Interviewer: The target is a small CPxCG-related zinc finger protein from Halobacteriales: MDSDGDSDDGDTVNQIPRQAVECGVVECPLCGRQFADVDEVLVTFGTGEATPSTADAVECHVCGGVTFIGSG

The starting antibody Fv, numbered sequentially along each chain, is: VH: DVQLQESGPSLVKPSQTLSLTCSVTGDYDPDEWLSWIRKFPGNRLEYMGYVDGDGDADYNPSLKSRISITRDTSKNQYYLDLNSVTTEDTATYYCANGNGVYWGQGTLVTVSA VL: DIVLTQSPATLSVTPGNSVSLSCRASQSIREALHWYQQKSHESPRLLIKYASILMSGIPSRFRGRGRGTRFRLSINSVETEDFGMYFCQQALQLLRTFGGGTKLEIK

Where do they meet?

Designer: I'll mark binder residues VH or VL; unmarked ones are the target's. VH meets the loops bearing Cys31, Arg33, Val62 and Cys63. VL covers hydrophobic Leu30, Val43, Phe45, Val66 and Phe68, and VL Lys49 pairs with Glu59. All structures and outcomes here are computed, with no experiment behind them.

Interviewer: Trial 1 puts leucine in place of VH Asp31, asparagine in place of VL Arg30 and aspartate in place of VL Tyr50. The originals respectively pair with Arg33, touch Phe68, and hydrogen-bond to Glu59 amid Val43, Phae45 and Val66. Should I expect binding to change?

Designer: Yes, much for the worse, with no reliable pose predicted. Aspartate may repel Glu59, but the mutations aren't tested separately.

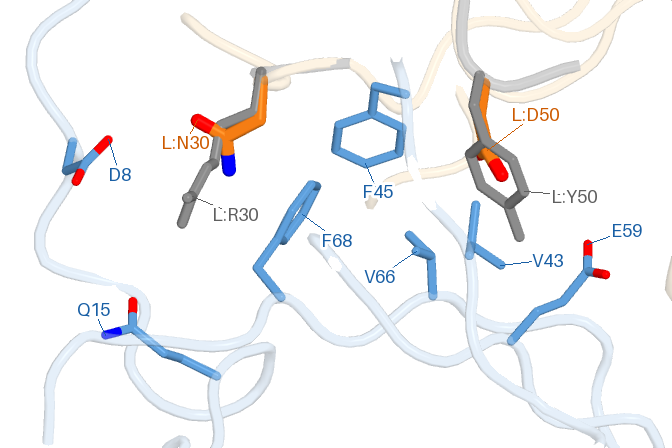
VL Asp50 and VL Asn30 overlaid on the earlier pose near Glu59 and Phe68, with old side chains gray, new ones orange and target residues blue. Here and below, any dashes link polar atoms that lie close in one sampled model; some don't hold up in repeat predictions, and the text doesn't count them.

Interviewer: Next come tyrosine in place of VH Trp33, which contacts Cys31, Val62 and Cys63, and methionine in place of VL Ile53, which grazes Val43, Thr44 and Phe45. Is predicted binding worse?

Designer: No, better, so this becomes the incumbent, the design to beat. Tyrosine keeps those contacts and a backbone hydrogen bond with Val62, while methionine settles against Val43. Either could be responsible.

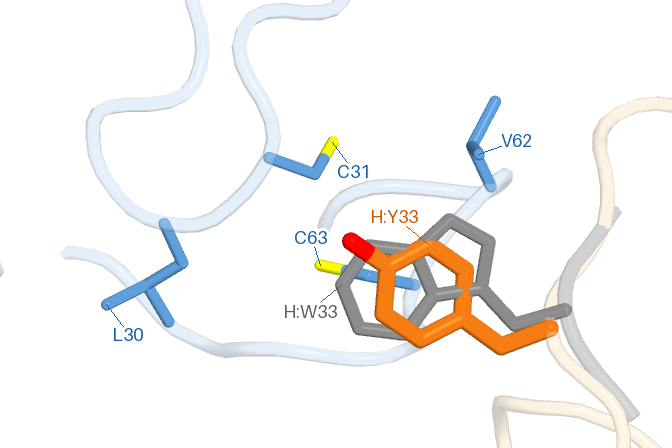
Tyrosine in place of VH Trp33, beside Cys31, Val62 and Cys63.

Interviewer: Say whether asparagine in place of VH Gly98, which hardly reaches Cys63 and Gly64, raises predicted binding.

Designer: It does, and it carries forward. Asparagine hydrogen-bonds to the Cys63 backbone, plausibly anchoring the loop. VH Asp29 also gains a bond to His61.

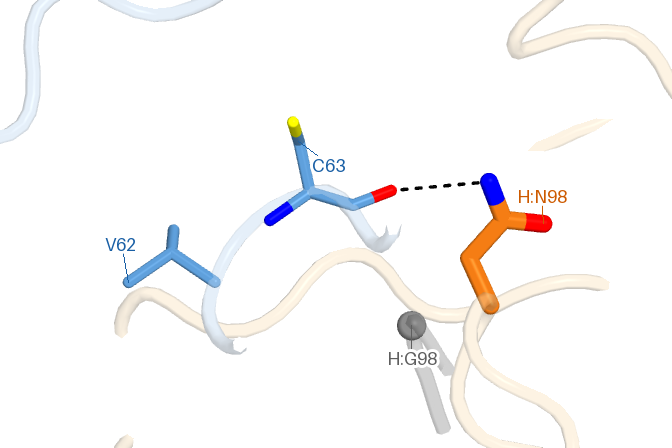
Asparagine in place of VH Gly98, beside Val62 and Cys63.

Interviewer: Take valine in place of VL Arg30, on Phe68; isoleucine in place of VL Tyr50, bonded to Glu59; and aspartate in place of VL Gln93, without lasting contact. Help or hurt?

Designer: They hurt predicted binding badly. Isoleucine keeps the hydrophobic contacts but loses Glu59, and VL Ser52 loses its bond to the Phae45 backbone. Those polar losses may contribute.

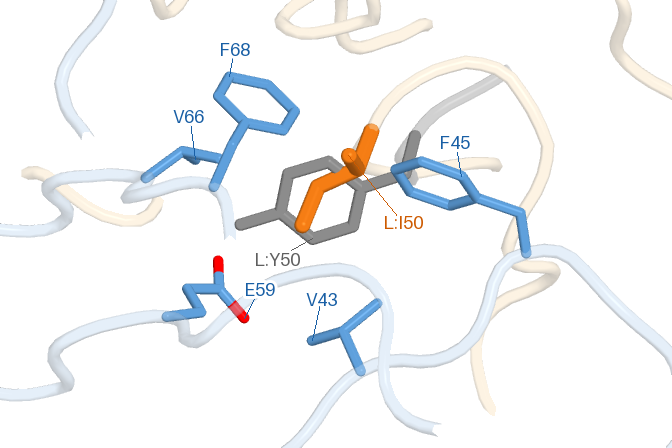
Isoleucine in place of VL Tyr50, near Val43, Phae45, Glu59 and Val66.

Interviewer: Now arginine in place of VH Tyr33, on Cys31, Val62 and Cys63; aspartate in place of VH Asn99, brushing His61 and Gly64; and asparagine in place of VL Ser52, bonded to Phae45. Should I expect binding to stay intact?

Designer: Expect a large drop. The pose shifts, arginine stops packing against Cys31 and Val62, aspartate finds no stable partner, and the Phae45 bond disappears. The blame may be shared.

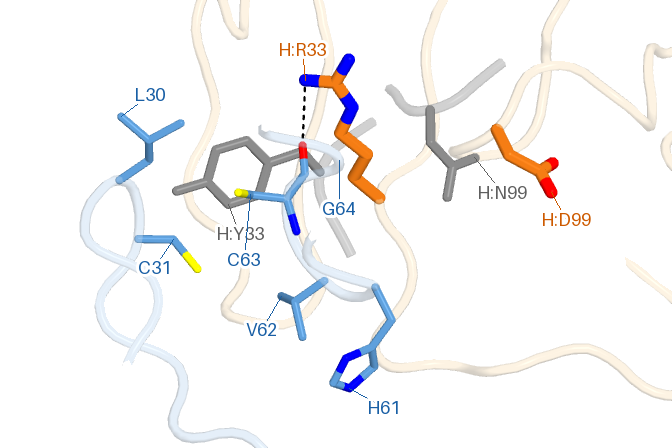
VH Arg33 and VH Asp99, near Cys31, His61, Val62 and Cys63.

Interviewer: Consider tyrosine in place of VH Asn98, bonded to Cys63, and valine in place of VL Leu94, against Leu30 and Cys63. Is this variant predicted to bind worse?

Designer: Yes, far worse, and no dependable pose emerges. Tyrosine might crowd the loop, or valine fall short.

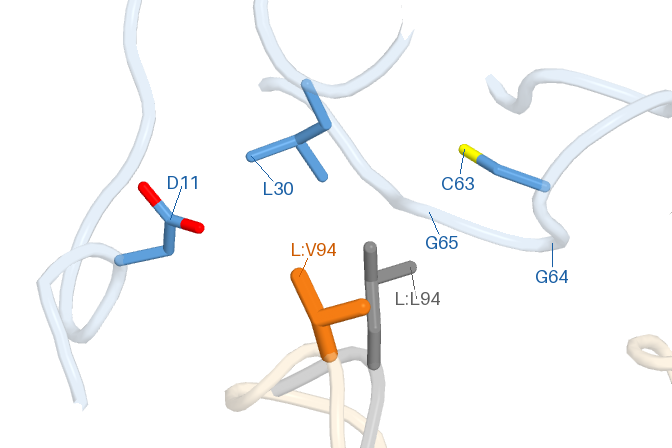
Valine in place of VL Leu94, overlaid on the earlier pose near Leu30 and Cys63.

Interviewer: Say whether tyrosine in place of VH Asn99, which skims His61 and Gly64, raises predicted binding.

Designer: It doesn't; it's about flat, so the incumbent stays. Tyrosine lies against Glu59, His61 and Gly64 and hydrogen-bonds to Glu59, but VH Asp29 loses its His61 bond, perhaps cancelling the gain.

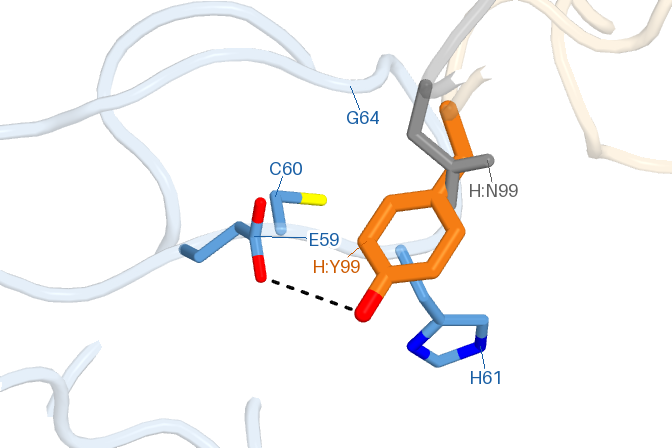
Tyrosine in place of VH Asn99, beside Glu59, His61 and Gly64.

Interviewer: Do valine in place of VL Leu92, on Phe68, and arginine in place of VL Leu94, on Leu30 and Cys63, help or hurt?

Designer: They hurt greatly, by prediction. The binder shifts, and valine trades Phe68 for Val13. Arginine keeps both neighbours and bonds to Leu30's backbone, but its charge may suit that nonpolar patch poorly.

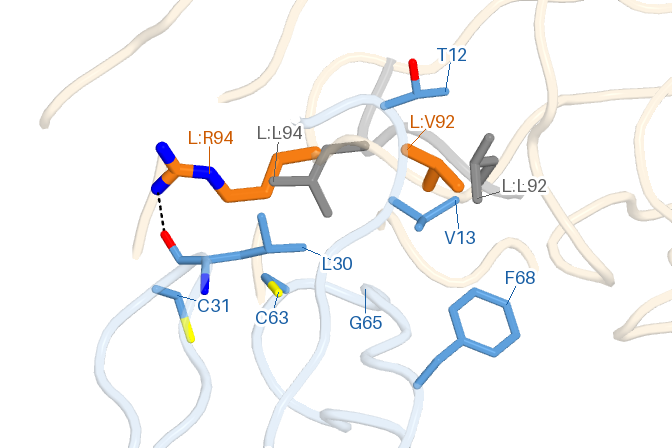
VL Arg94 and VL Val92, near Val13, Leu30, Cys63 and Phe68.

Interviewer: Try phenylalanine in place of VH Tyr33, on Cys31, Val62 and Cys63, with threonine in place of VL Arg30 and phenylalanine in place of VL Leu92, both on Phe68. Should I expect a change?

Designer: A steep decline in predicted binding. Without a trustworthy pose, contacts can't explain it.

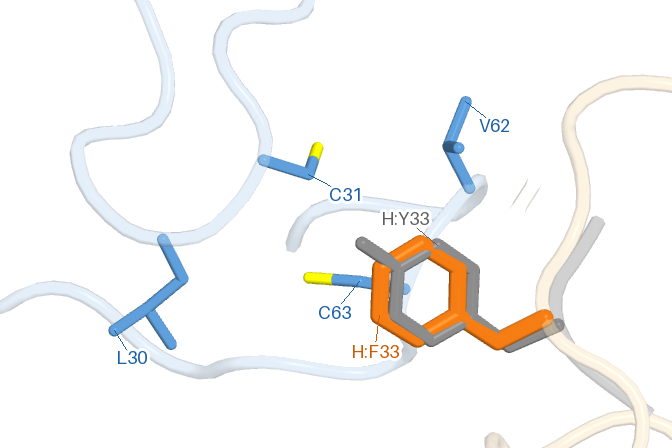
Phenylalanine in place of VH Tyr33, near Cys31, Val62 and Cys63.

Interviewer: Next are serine in place of VH Ala57, without steady contact; proline in place of VL Glu31, on Phae45; and histidine in place of VL Leu94, on Leu30 and Cys63. Is modelled binding worse?

Designer: Yes, much worse. Those contacts survive and proline adds Phe68, so they leave the drop unexplained.

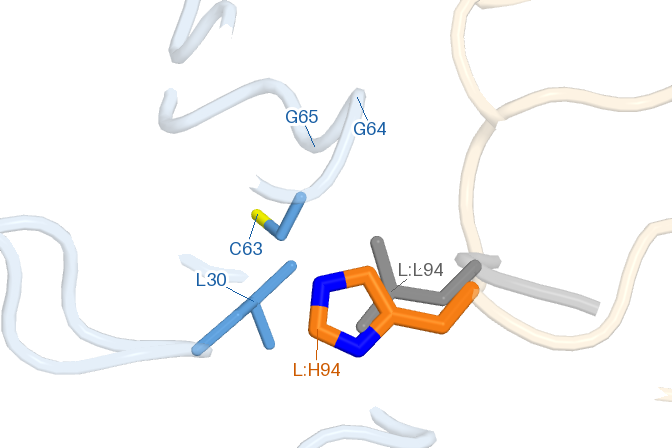
Histidine in place of VL Leu94, beside Leu30 and Cys63.

Interviewer: Say whether predicted binding rises with serine in place of VH Asn99, grazing His61 and Gly64, and methionine in place of VL Leu94, against Leu30 and Cys63.

Designer: It doesn't; it falls. Serine only brushes Gly64, while methionine keeps both partners and adds Gly65. Leucine's branched shape may fit better, though serine could matter too.

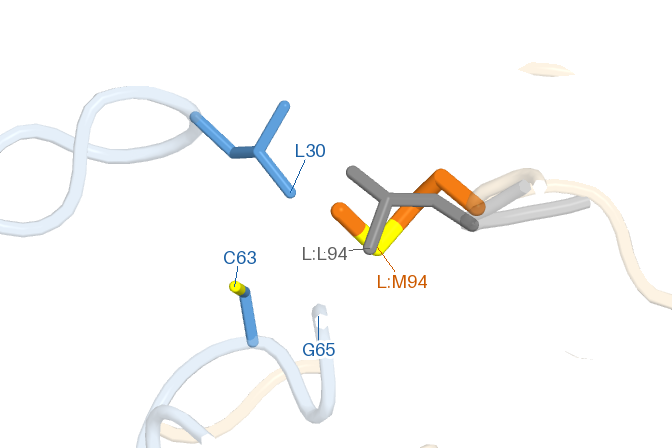
Methionine in place of VL Leu94 near Leu30, Cys63 and Gly65, with the old binder overlaid on the new pose.

Interviewer: Does proline in place of VL Leu94, on that same patch, help or hurt by itself?

Designer: It hurts predicted binding. Proline still touches Leu30 and Cys63, and VL Leu92 gains a backbone bond to Asn14, so I infer that leucine's particular fit matters.

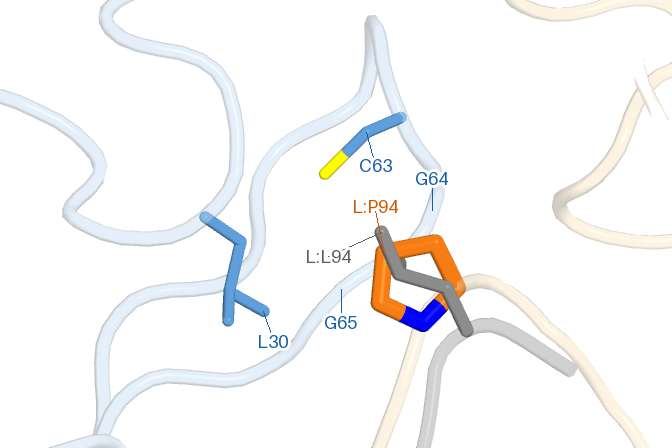
Proline in place of VL Leu94, beside Leu30 and Cys63.

Interviewer: Take arginine in place of VH Asp29, which pairs with Arg33 and bonds to His61, and asparagine in place of VL Leu92, on Phe68. Should I expect binding to hold?

Designer: Expect it to fall sharply. Arginine keeps His61 but loses the salt bridge, and asparagine leaves Phe68 for hydrogen bonds with Asn14. Charge repulsion or lost packing could be responsible.

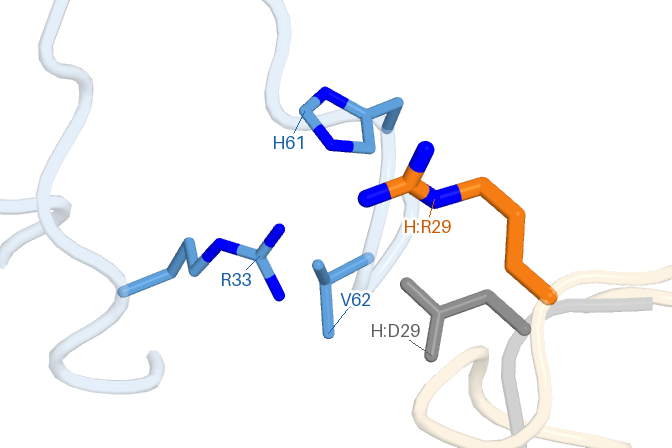
Arginine in place of VH Asp29, near Arg33 and His61.

Interviewer: Now tyrosine in place of VH Asn99, skimming His61 and Gly64; leucine in place of VH Gly100, without stable contact; and isoleucine in place of VL Met53, grazing Val43. Is this predicted to bind worse?

Designer: No, better, and it becomes the incumbent. Tyrosine rests on Glu59, His61 and Gly64, isoleucine meets Phae45, and leucine has no steady partner. VH Asn98 switches its bonding to the His61 and Val62 backbones, while VH Asp29 releases Arg33 and His61. Since tyrosine alone is neutral, one or both companions probably matter.

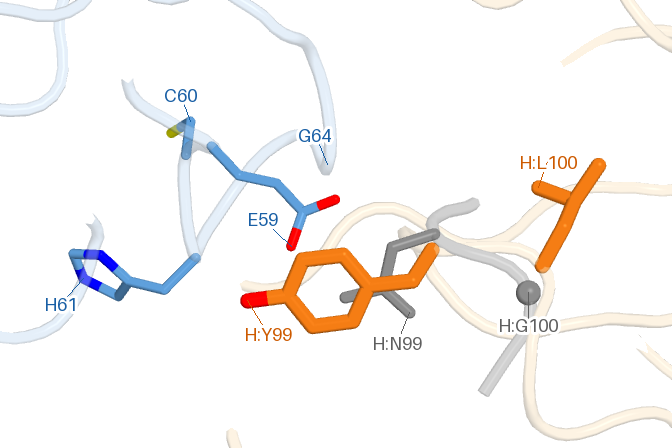
VH Tyr99 and VH Leu100, shown with Glu59, His61 and Gly64.

Interviewer: Say whether predicted binding rises with arginine in place of VL Leu92, contacting Phe68 and Asn14, and leucine in place of VL Arg96, bonded to Gly64's backbone.

Designer: It doesn't; it plunges. The new arginine adds a salt bridge with Asp11, but the Gly64 bond goes, the pose moves, and VH Tyr33 loses Cys31 and its Val62 bond. VL Arg96 may help hold the orientation.

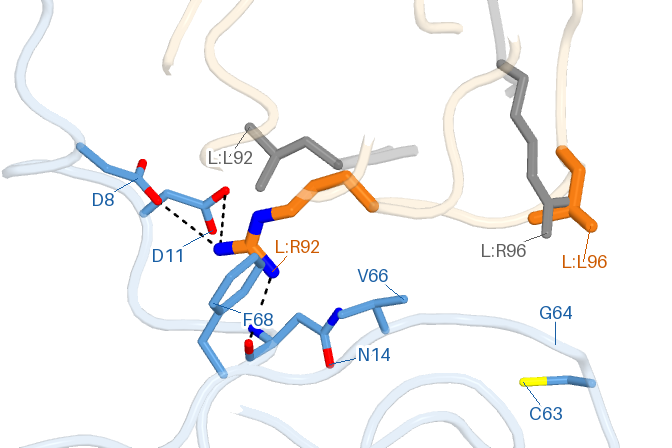
VL Arg92 and VL Leu96, near Asp11, Asn14, Gly64 and Phe68.

Interviewer: Do threonine in place of VL Tyr50, on Glu59 and the hydrophobic patch, and tyrosine in place of VL Arg96, bonded to Gly64, help or hurt?

Designer: They hurt predicted binding severely, leaving no credible pose. Both plausibly remove anchors.

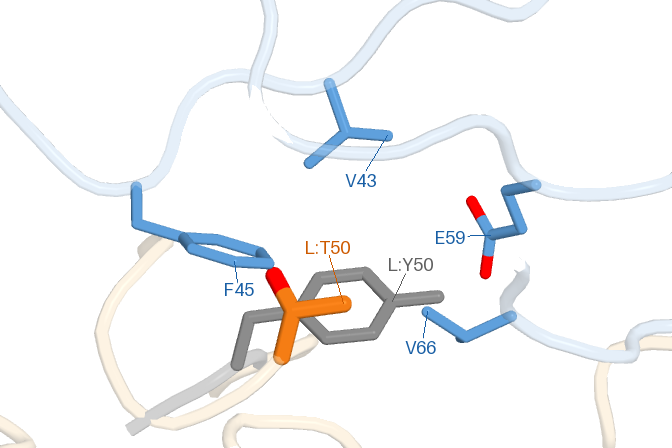
Threonine in place of VL Tyr50, near Val43, Phae45, Glu59 and Val66.

Interviewer: Which design comes out best?

Designer: The one from trial 14, predicted to bind far better than the start: VH: DVQLQESGPSLVKPSQTLSLTCSVTGDYDPDEYLSWIRKFPGNRLEYMGYVDGDGDADYNPSLKSRISITRDTSKNQYYLDLNSVTTEDTATYYCANNYLVYWGQGTLVTVSA VL: DIVLTQSPATLSVTPGNSVSLSCRASQSIREALHWYQQKSHESPRLLIKYASILMSGIPSRFRGRGRGTRFRLSINSVETEDFGMYFCQQALQLLRTFGGGTKLEIK

Its VH carries Tyr33, Asn98, Tyr99 and Leu100, and its VL is back to the starting sequence.

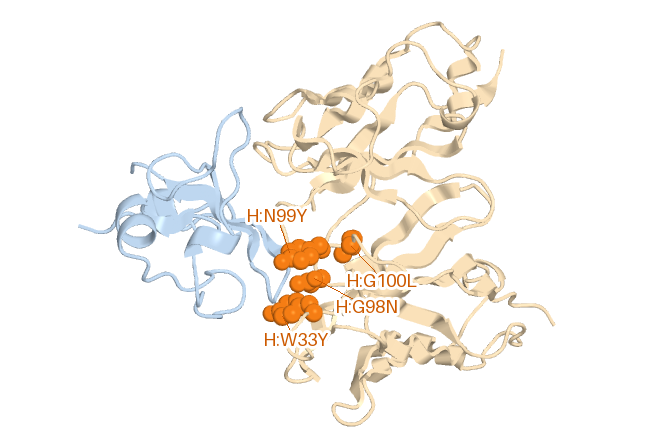
The final complex, target pale blue and binder pale orange, with side chains changed from the start as orange spheres.

Interviewer: What does this target want from a binder?

Designer: The predictions favor aromatic packing around the loop from His61 to Cys63, from VH Tyr33 and, alongside its companion mutations, VH Tyr99. They also favor hydrogen-bonding side chains that reach the target's backbone: VH Asn98, VL Ser52 and VL Arg96. VL Tyr50 supplies both a ring for the hydrophobic patch and a hydroxyl for Glu59. Leucine suits VL positions 92 and 94, VL Arg30 leans on Phe68, and VH Asp31 and VL Lys49 complement the charges of Arg33 and Glu59.

They disfavor replacing VL Tyr50, VL Leu92, VL Leu94 or VL Arg96, or putting arginine at VH positions 29 or 33, though most of that evidence comes from combined mutations. Extra contacts alone don't ensure better predicted binding.